Mutations in a minibinder against a KEOPS Pcc1-like subunit

The target was the KEOPS complex Pcc1-like subunit from Methanosarcinaceae.

Target sequence: MDSYSETIIETPDALKLYLSVKPELDRLVTDRSSIEMDVKDYQLIMRVTSDDLISMRSTLNTWYRLVKVASEMISLTSSN

Starting minibinder: NPPPPKATFTLQTADGVEGIGEVLFDDNFPAVSELLFAQLLFKAARESKGLTPEEKAEAVETAEELLEELQ

The predicted pose of the binder on its target:
Amino acid sequence: MDSYSETIIETPDALKLYLSVKPELDRLVTDRSSIEMDVKDYQLIMRVTSDDLISMRSTLNTWYRLVKVASEMISLTSSN
Amino acid sequence: NPPPPKATFTLQTADGVEGIGEVLFDDNFPAVSELLFAQLLFKAARESKGLTPEEKAEAVETAEELLEELQ
């Protein structure tokens, strides 16, 4: 089942998040799904297209974890 | 501590079946996305015009498996 998802993450640190995870776009390539990212107006926008919902779930879970880690790292460095 | 980022999540199939949610981007967000996948799969089994009966049965089975994982 072909599917499309869009995740909009609203944060003042959207650009920092994007720059933190952008290198992984070249490294985490899959044949069953594709991911595009954009940043605009304090929003990190993630767009995923997939051949099936299993691959969609796997791709989203991978990228949500990466963004969450990056968000935590940014928060720690900003607090100090 | 700063609050987690807010996230809006949408998911749709090629034939237009949709799931949508808003959550904080925290430890719970992956579980919320799987709940939305399960809800989308149940919705697709009921409403999709592009799925065969076999594909609809697969969607229901997958959705039930996802819900069992969330328990």

Every structure and outcome here came from prediction, not from measurement.

Trial 1. T10H changed a residue in the binder's first strand, where threonine paired backbone to backbone with target E6 and also hydrogen-bonded to that backbone through its side chain. The mutation was predicted to be harmless but no improvement, so the starting design stayed. Histidine kept only the backbone pairing, which suggested that the side-chain bond was dispensable.

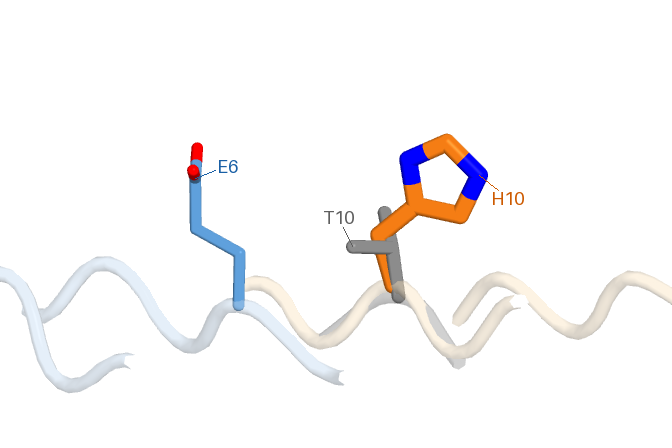
T10H beside target E6, with the old side chain in gray, the new one in orange and the target residue in blue. The close-ups each come from a single predicted structure, whose polar contacts are dashed; the description keeps to bonds found in a majority of the models.

Trial 2. F25R replaced a binder loop phenylalanine that rested against target I9, V67 and K68. This variant was predicted to bind worse than the start and was dropped. Arginine found no stable partner, and binder P5 lost contact with target T11. A positive charge probably suited neither the hydrophobic patch nor the lysine beside it.

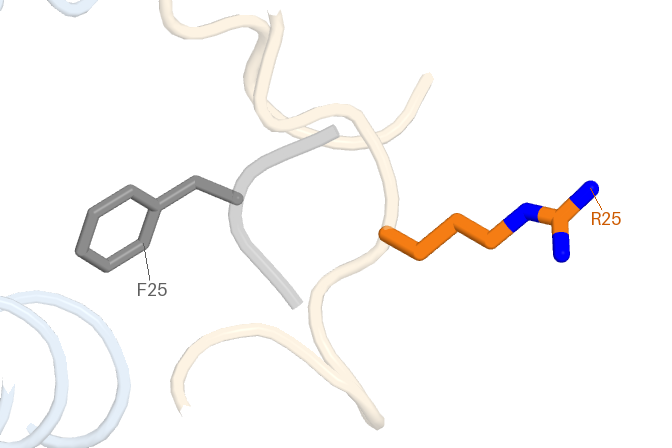
F25R, with the previous binder superimposed on the new pose.

Trial 3. L11F and D27P came together. Binder L11, in the first strand, grazed target S3, Y4 and S5, while loop residue D27 formed a salt bridge with target K68, close to the like charge of E72. The pair was predicted to be harmful and was not kept. Phenylalanine packed against target S3, L53 and M56, and binder S33 gained a hydrogen bond to target N61, but proline made no lasting contact. Losing the salt bridge may have outweighed the gains, although neither mutation was tested alone.

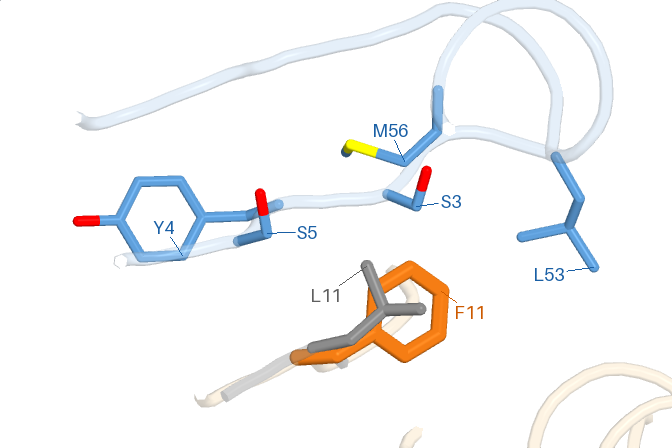
L11F with target S3, Y4, S5, L53 and M56.

Trial 4. P30L replaced a proline in the binder's first helix that had no consistent contact with the target. The result was predicted to bind better and became the best design so far. Leucine lay against target Y64 and R65, probably adding nonpolar packing along the tyrosine ring and the arginine's aliphatic stem.

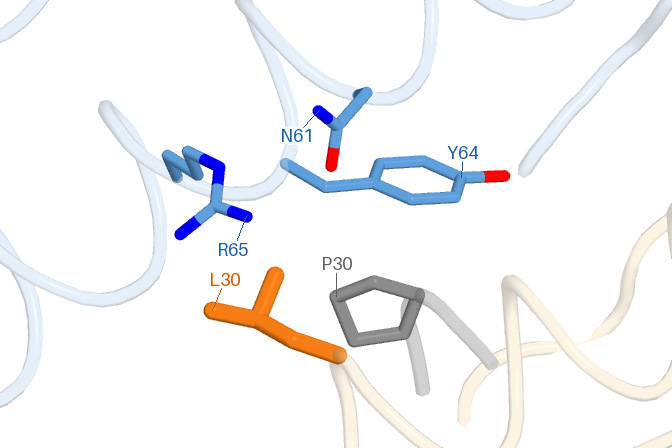
P30L with target N61, Y64 and R65.

Trial 5. F9I altered the binder's first strand, where phenylalanine touched target S5 and L60. Predicted to be helpful, it was carried forward with P30L. Isoleucine met target T7 and Y64 instead, and binder T10 gained a backbone hydrogen bond to target S5. Beta-branched residues favor strands, so isoleucine may have helped the two chains pair.

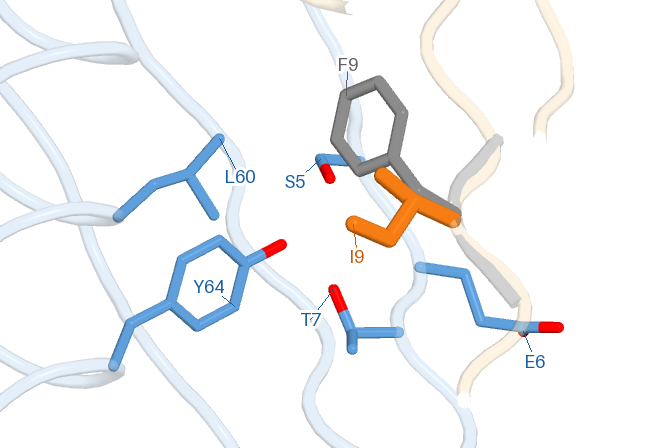
F9I among target S5, E6, T7, L60 and Y64.

Trial 6. L51F put an aromatic ring in a binder loop, where leucine touched target M1. The variant was predicted to bind worse than the best design so far, and leucine stayed. Phenylalanine still touched target M1 and also reached L53, so the contacts did not explain the loss.

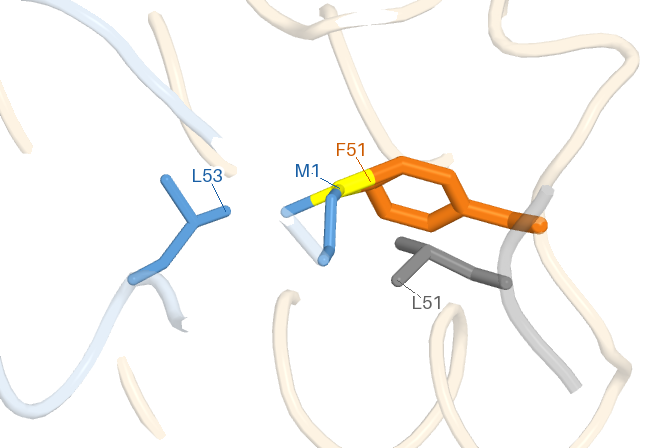
L51F with target M1 and L53.

Trial 7. L30D exchanged the binder helix leucine lying against target Y64 and R65 for aspartate. It was predicted to be harmful and was discarded. Aspartate held neither contact. Binder A7 and F25 also parted from target I9 and S71, respectively, and the salt bridge from binder E69 to target R57 disappeared. Despite the nearby arginine, this site seemed to prefer nonpolar packing to a short acidic side chain.

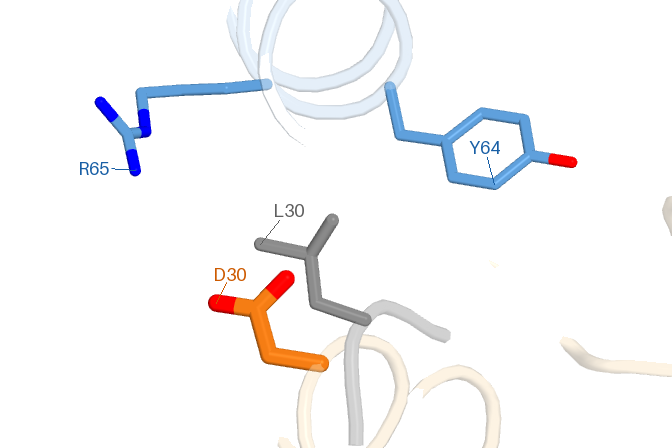
L30D with target Y64 and R65.

Trial 8. D26L changed a binder loop aspartate that only brushed target K68. The design was predicted to bind far worse, so aspartate remained. Leucine made only glancing contact with target I9, K68 and S71, but its neighbors rearranged: binder F25 lost target I9 and V67, while binder F29 picked up target T7 and I9. The bond from binder T10 to target S5 also went. Aspartate may have mattered mainly by shaping the loop.

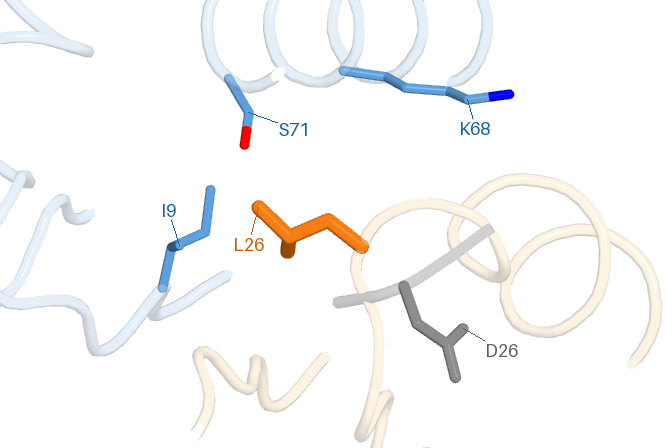
D26L with target I9, K68 and S71.

Trial 9. F29L trimmed a residue in the binder's first helix that leaned on target Y64. Predicted binding was about the same, and the mutation was not adopted. Leucine touched target Y64 and K68. Among other shifts, binder F25 gained contact with target Y64, while binder L30 traded it for target N61. The gains and losses appeared to cancel.

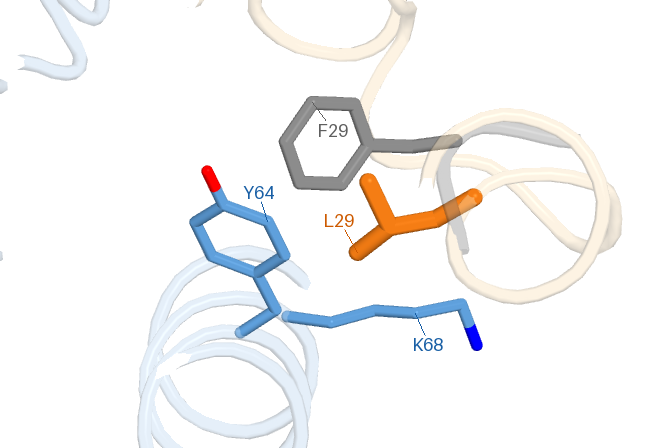
F29L with target Y64 and K68.

Trial 10. A7L enlarged an alanine in the binder's first strand that sat against target I9. This mutation was predicted to be harmful and was set aside. Leucine reached both T7 and I9 on the target, but binder F25 lost its own contact with target I9. The added bulk may have crowded the neighboring packing.

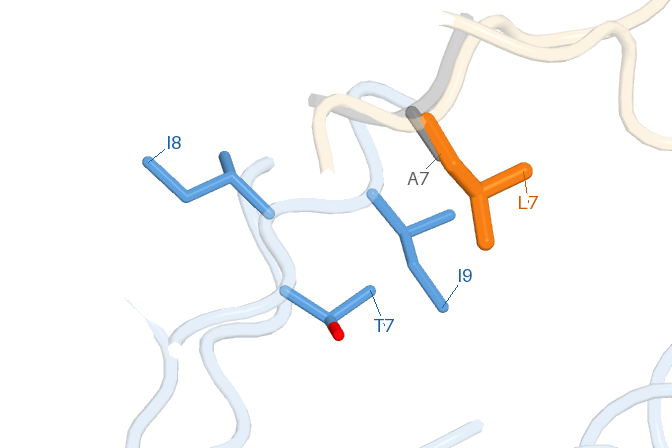
A7L with target T7, I8 and I9.

Trial 11. A7Y replaced the same binder alanine, against target I9, with tyrosine. The variant was predicted to bind far worse than the best design so far, and alanine stayed. Tyrosine touched target T7, I9 and Y64, but binder K6 and T10 lost backbone hydrogen bonds to target E10 and S5, respectively, and binder P5 left target T11. Taken with A7L, this suggested a tight space where a large ring pried the paired strands apart.

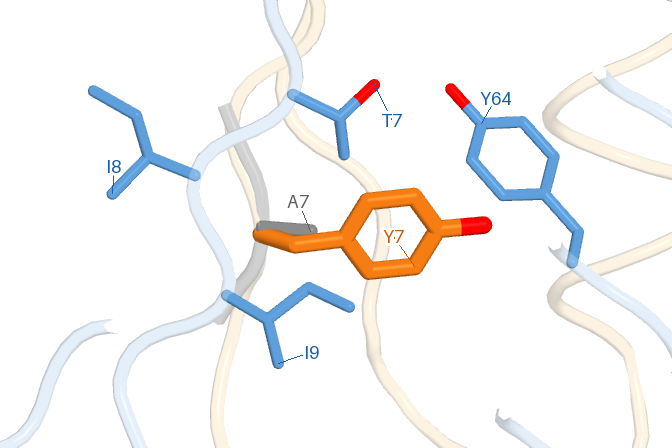
A7Y with target T7, I8, I9 and Y64.

Trial 12. F25V and L51M changed two binder loop residues at once. F25 had been touching target I9, V67, K68 and S71, and L51 touched target M1. Together they were predicted to be helpful, and both joined the best design so far. Valine kept only target K68, methionine kept target M1, and binder A7 lost target I9. These sparser contacts did not account for the gain, and neither mutation could be credited alone.

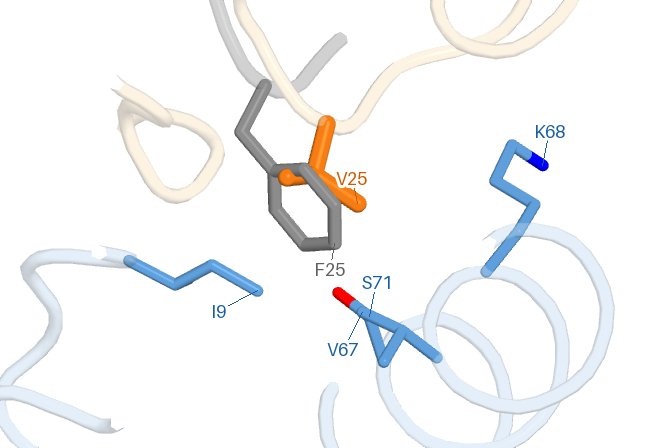
F25V with target I9, V67, K68 and S71.

Trial 13. D15F was paired with L30Y. Binder loop residue D15 rested on target M1, and helix residue L30 on target Y64 and R65. The combination was predicted to bind far worse and was rejected. Phenylalanine had no settled contact, and binder A14 stopped packing against target D2. Tyrosine packed against and hydrogen-bonded to target N61 and R65, and the binder's second helix gained contacts with target M1 and L53. A disturbed loop at position 15 was one possible cause, but the two mutations' effects could not be separated.

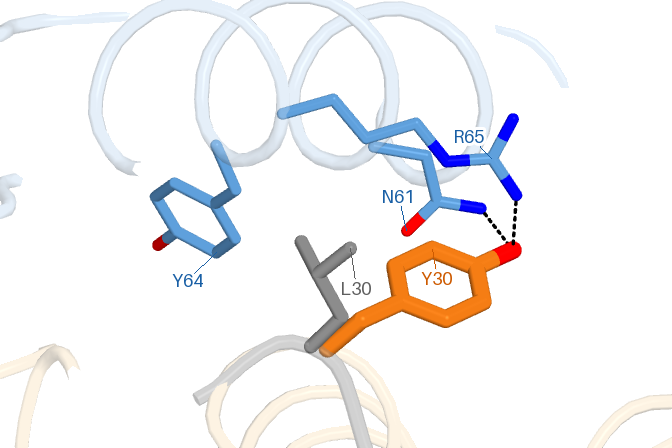
L30Y with target N61, Y64 and R65.

Trial 14. F37M replaced a ring in the binder's first helix that spanned target L53, M56, R57 and L60. The mutation was predicted to be harmless, though without benefit, so phenylalanine remained. Methionine retained only target R57, while binder L11 came into contact with target M56 and perhaps made up for some of the lost packing.

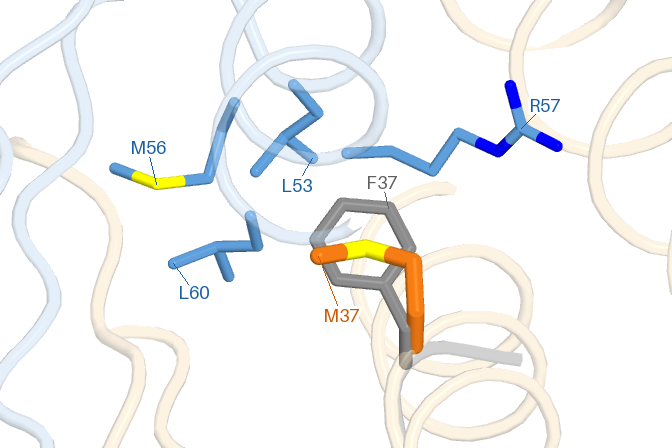
F37M with target L53, M56, R57 and L60.

Trial 15. D15V changed only the binder loop aspartate beside target M1. It was predicted to be very harmful and was not kept. The variant could not be placed reliably on the target, so no new contacts could be read. Aspartate often stabilizes turns, and a hydrophobic replacement may have distorted this loop, an inference also consistent with the variant containing D15F.

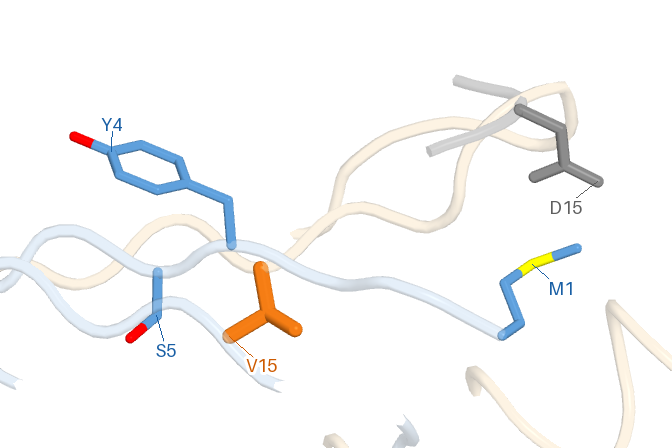
D15V superimposed on the earlier design's pose, with target M1, Y4 and S5.

Trial 16. L40F enlarged a residue in the binder's first helix that only skimmed target L53. The variant was predicted to bind better and became the best design so far. Phenylalanine likewise hardly reached target L53. Elsewhere, binder E55 gained a hydrogen bond to the backbone of target M1, while binder Q12 and F37 lost packing against target Y4 and L53, respectively. The benefit may have been indirect, through a shift in how the binder's helices sat.

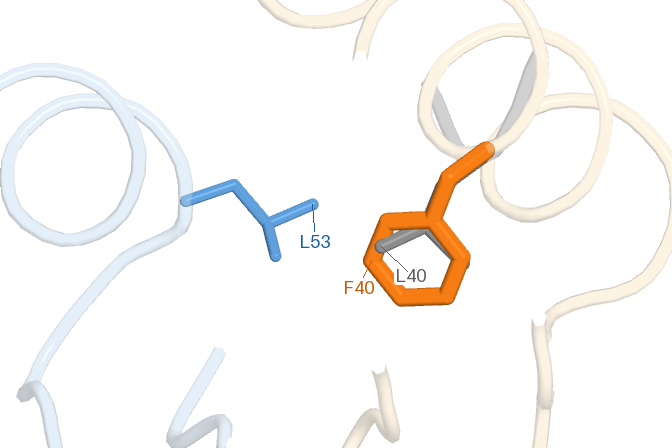
L40F with target L53.

The best design overall carried F9I, F25V, P30L, L40F and L51M. It was predicted to bind far better than the start, with a confidently modelled interface.

Final sequence: NPPPPKATITLQTADGVEGIGEVLVDDNFLAVSELLFAQFLFKAARESKGMTPEEKAEAVETAEELLEELQ

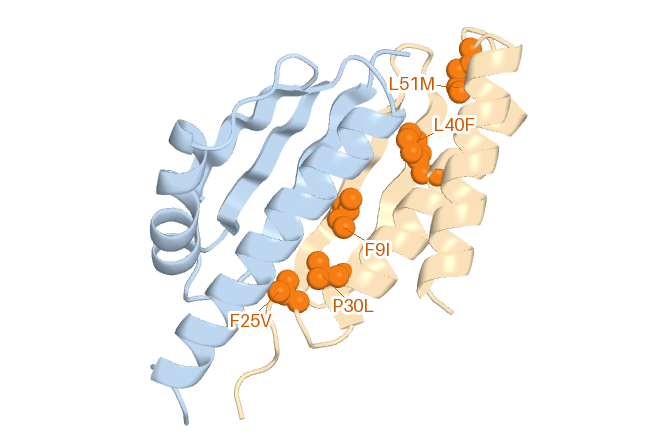
The whole final complex, with the target in pale blue, the binder in pale orange and the side chains that differ from the start as orange spheres.

The predictions favored a binder that paired a strand with the target's own, with backbone hydrogen bonds from binder K6, T8, T10, Q12 and A14 to target E10, I8, E6, Y4 and D2. Along that binder strand, they preferred a small residue at 7 and isoleucine over phenylalanine at 9, and they tolerated histidine at 10.

Against the target's helical face, they favored nonpolar packing: binder leucine at 30 on target Y64 and R65, phenylalanine or leucine at 29 on target Y64, and phenylalanine or methionine at 37 by target R57. Salt bridges accompanied this packing, from binder D27 to target K68 and from binder E34 and E69 to target R57. Phenylalanine was preferred at binder position 40 despite little direct contact, and valine at 25 and methionine at 51 were favored as a pair.

On the binder, the predictions argued against bulk at 7, arginine at 25, aspartate at 30 and phenylalanine at 51. They strongly disfavored hydrophobic replacements for the loop aspartates at 15 and 26, even though those residues touched little of the target.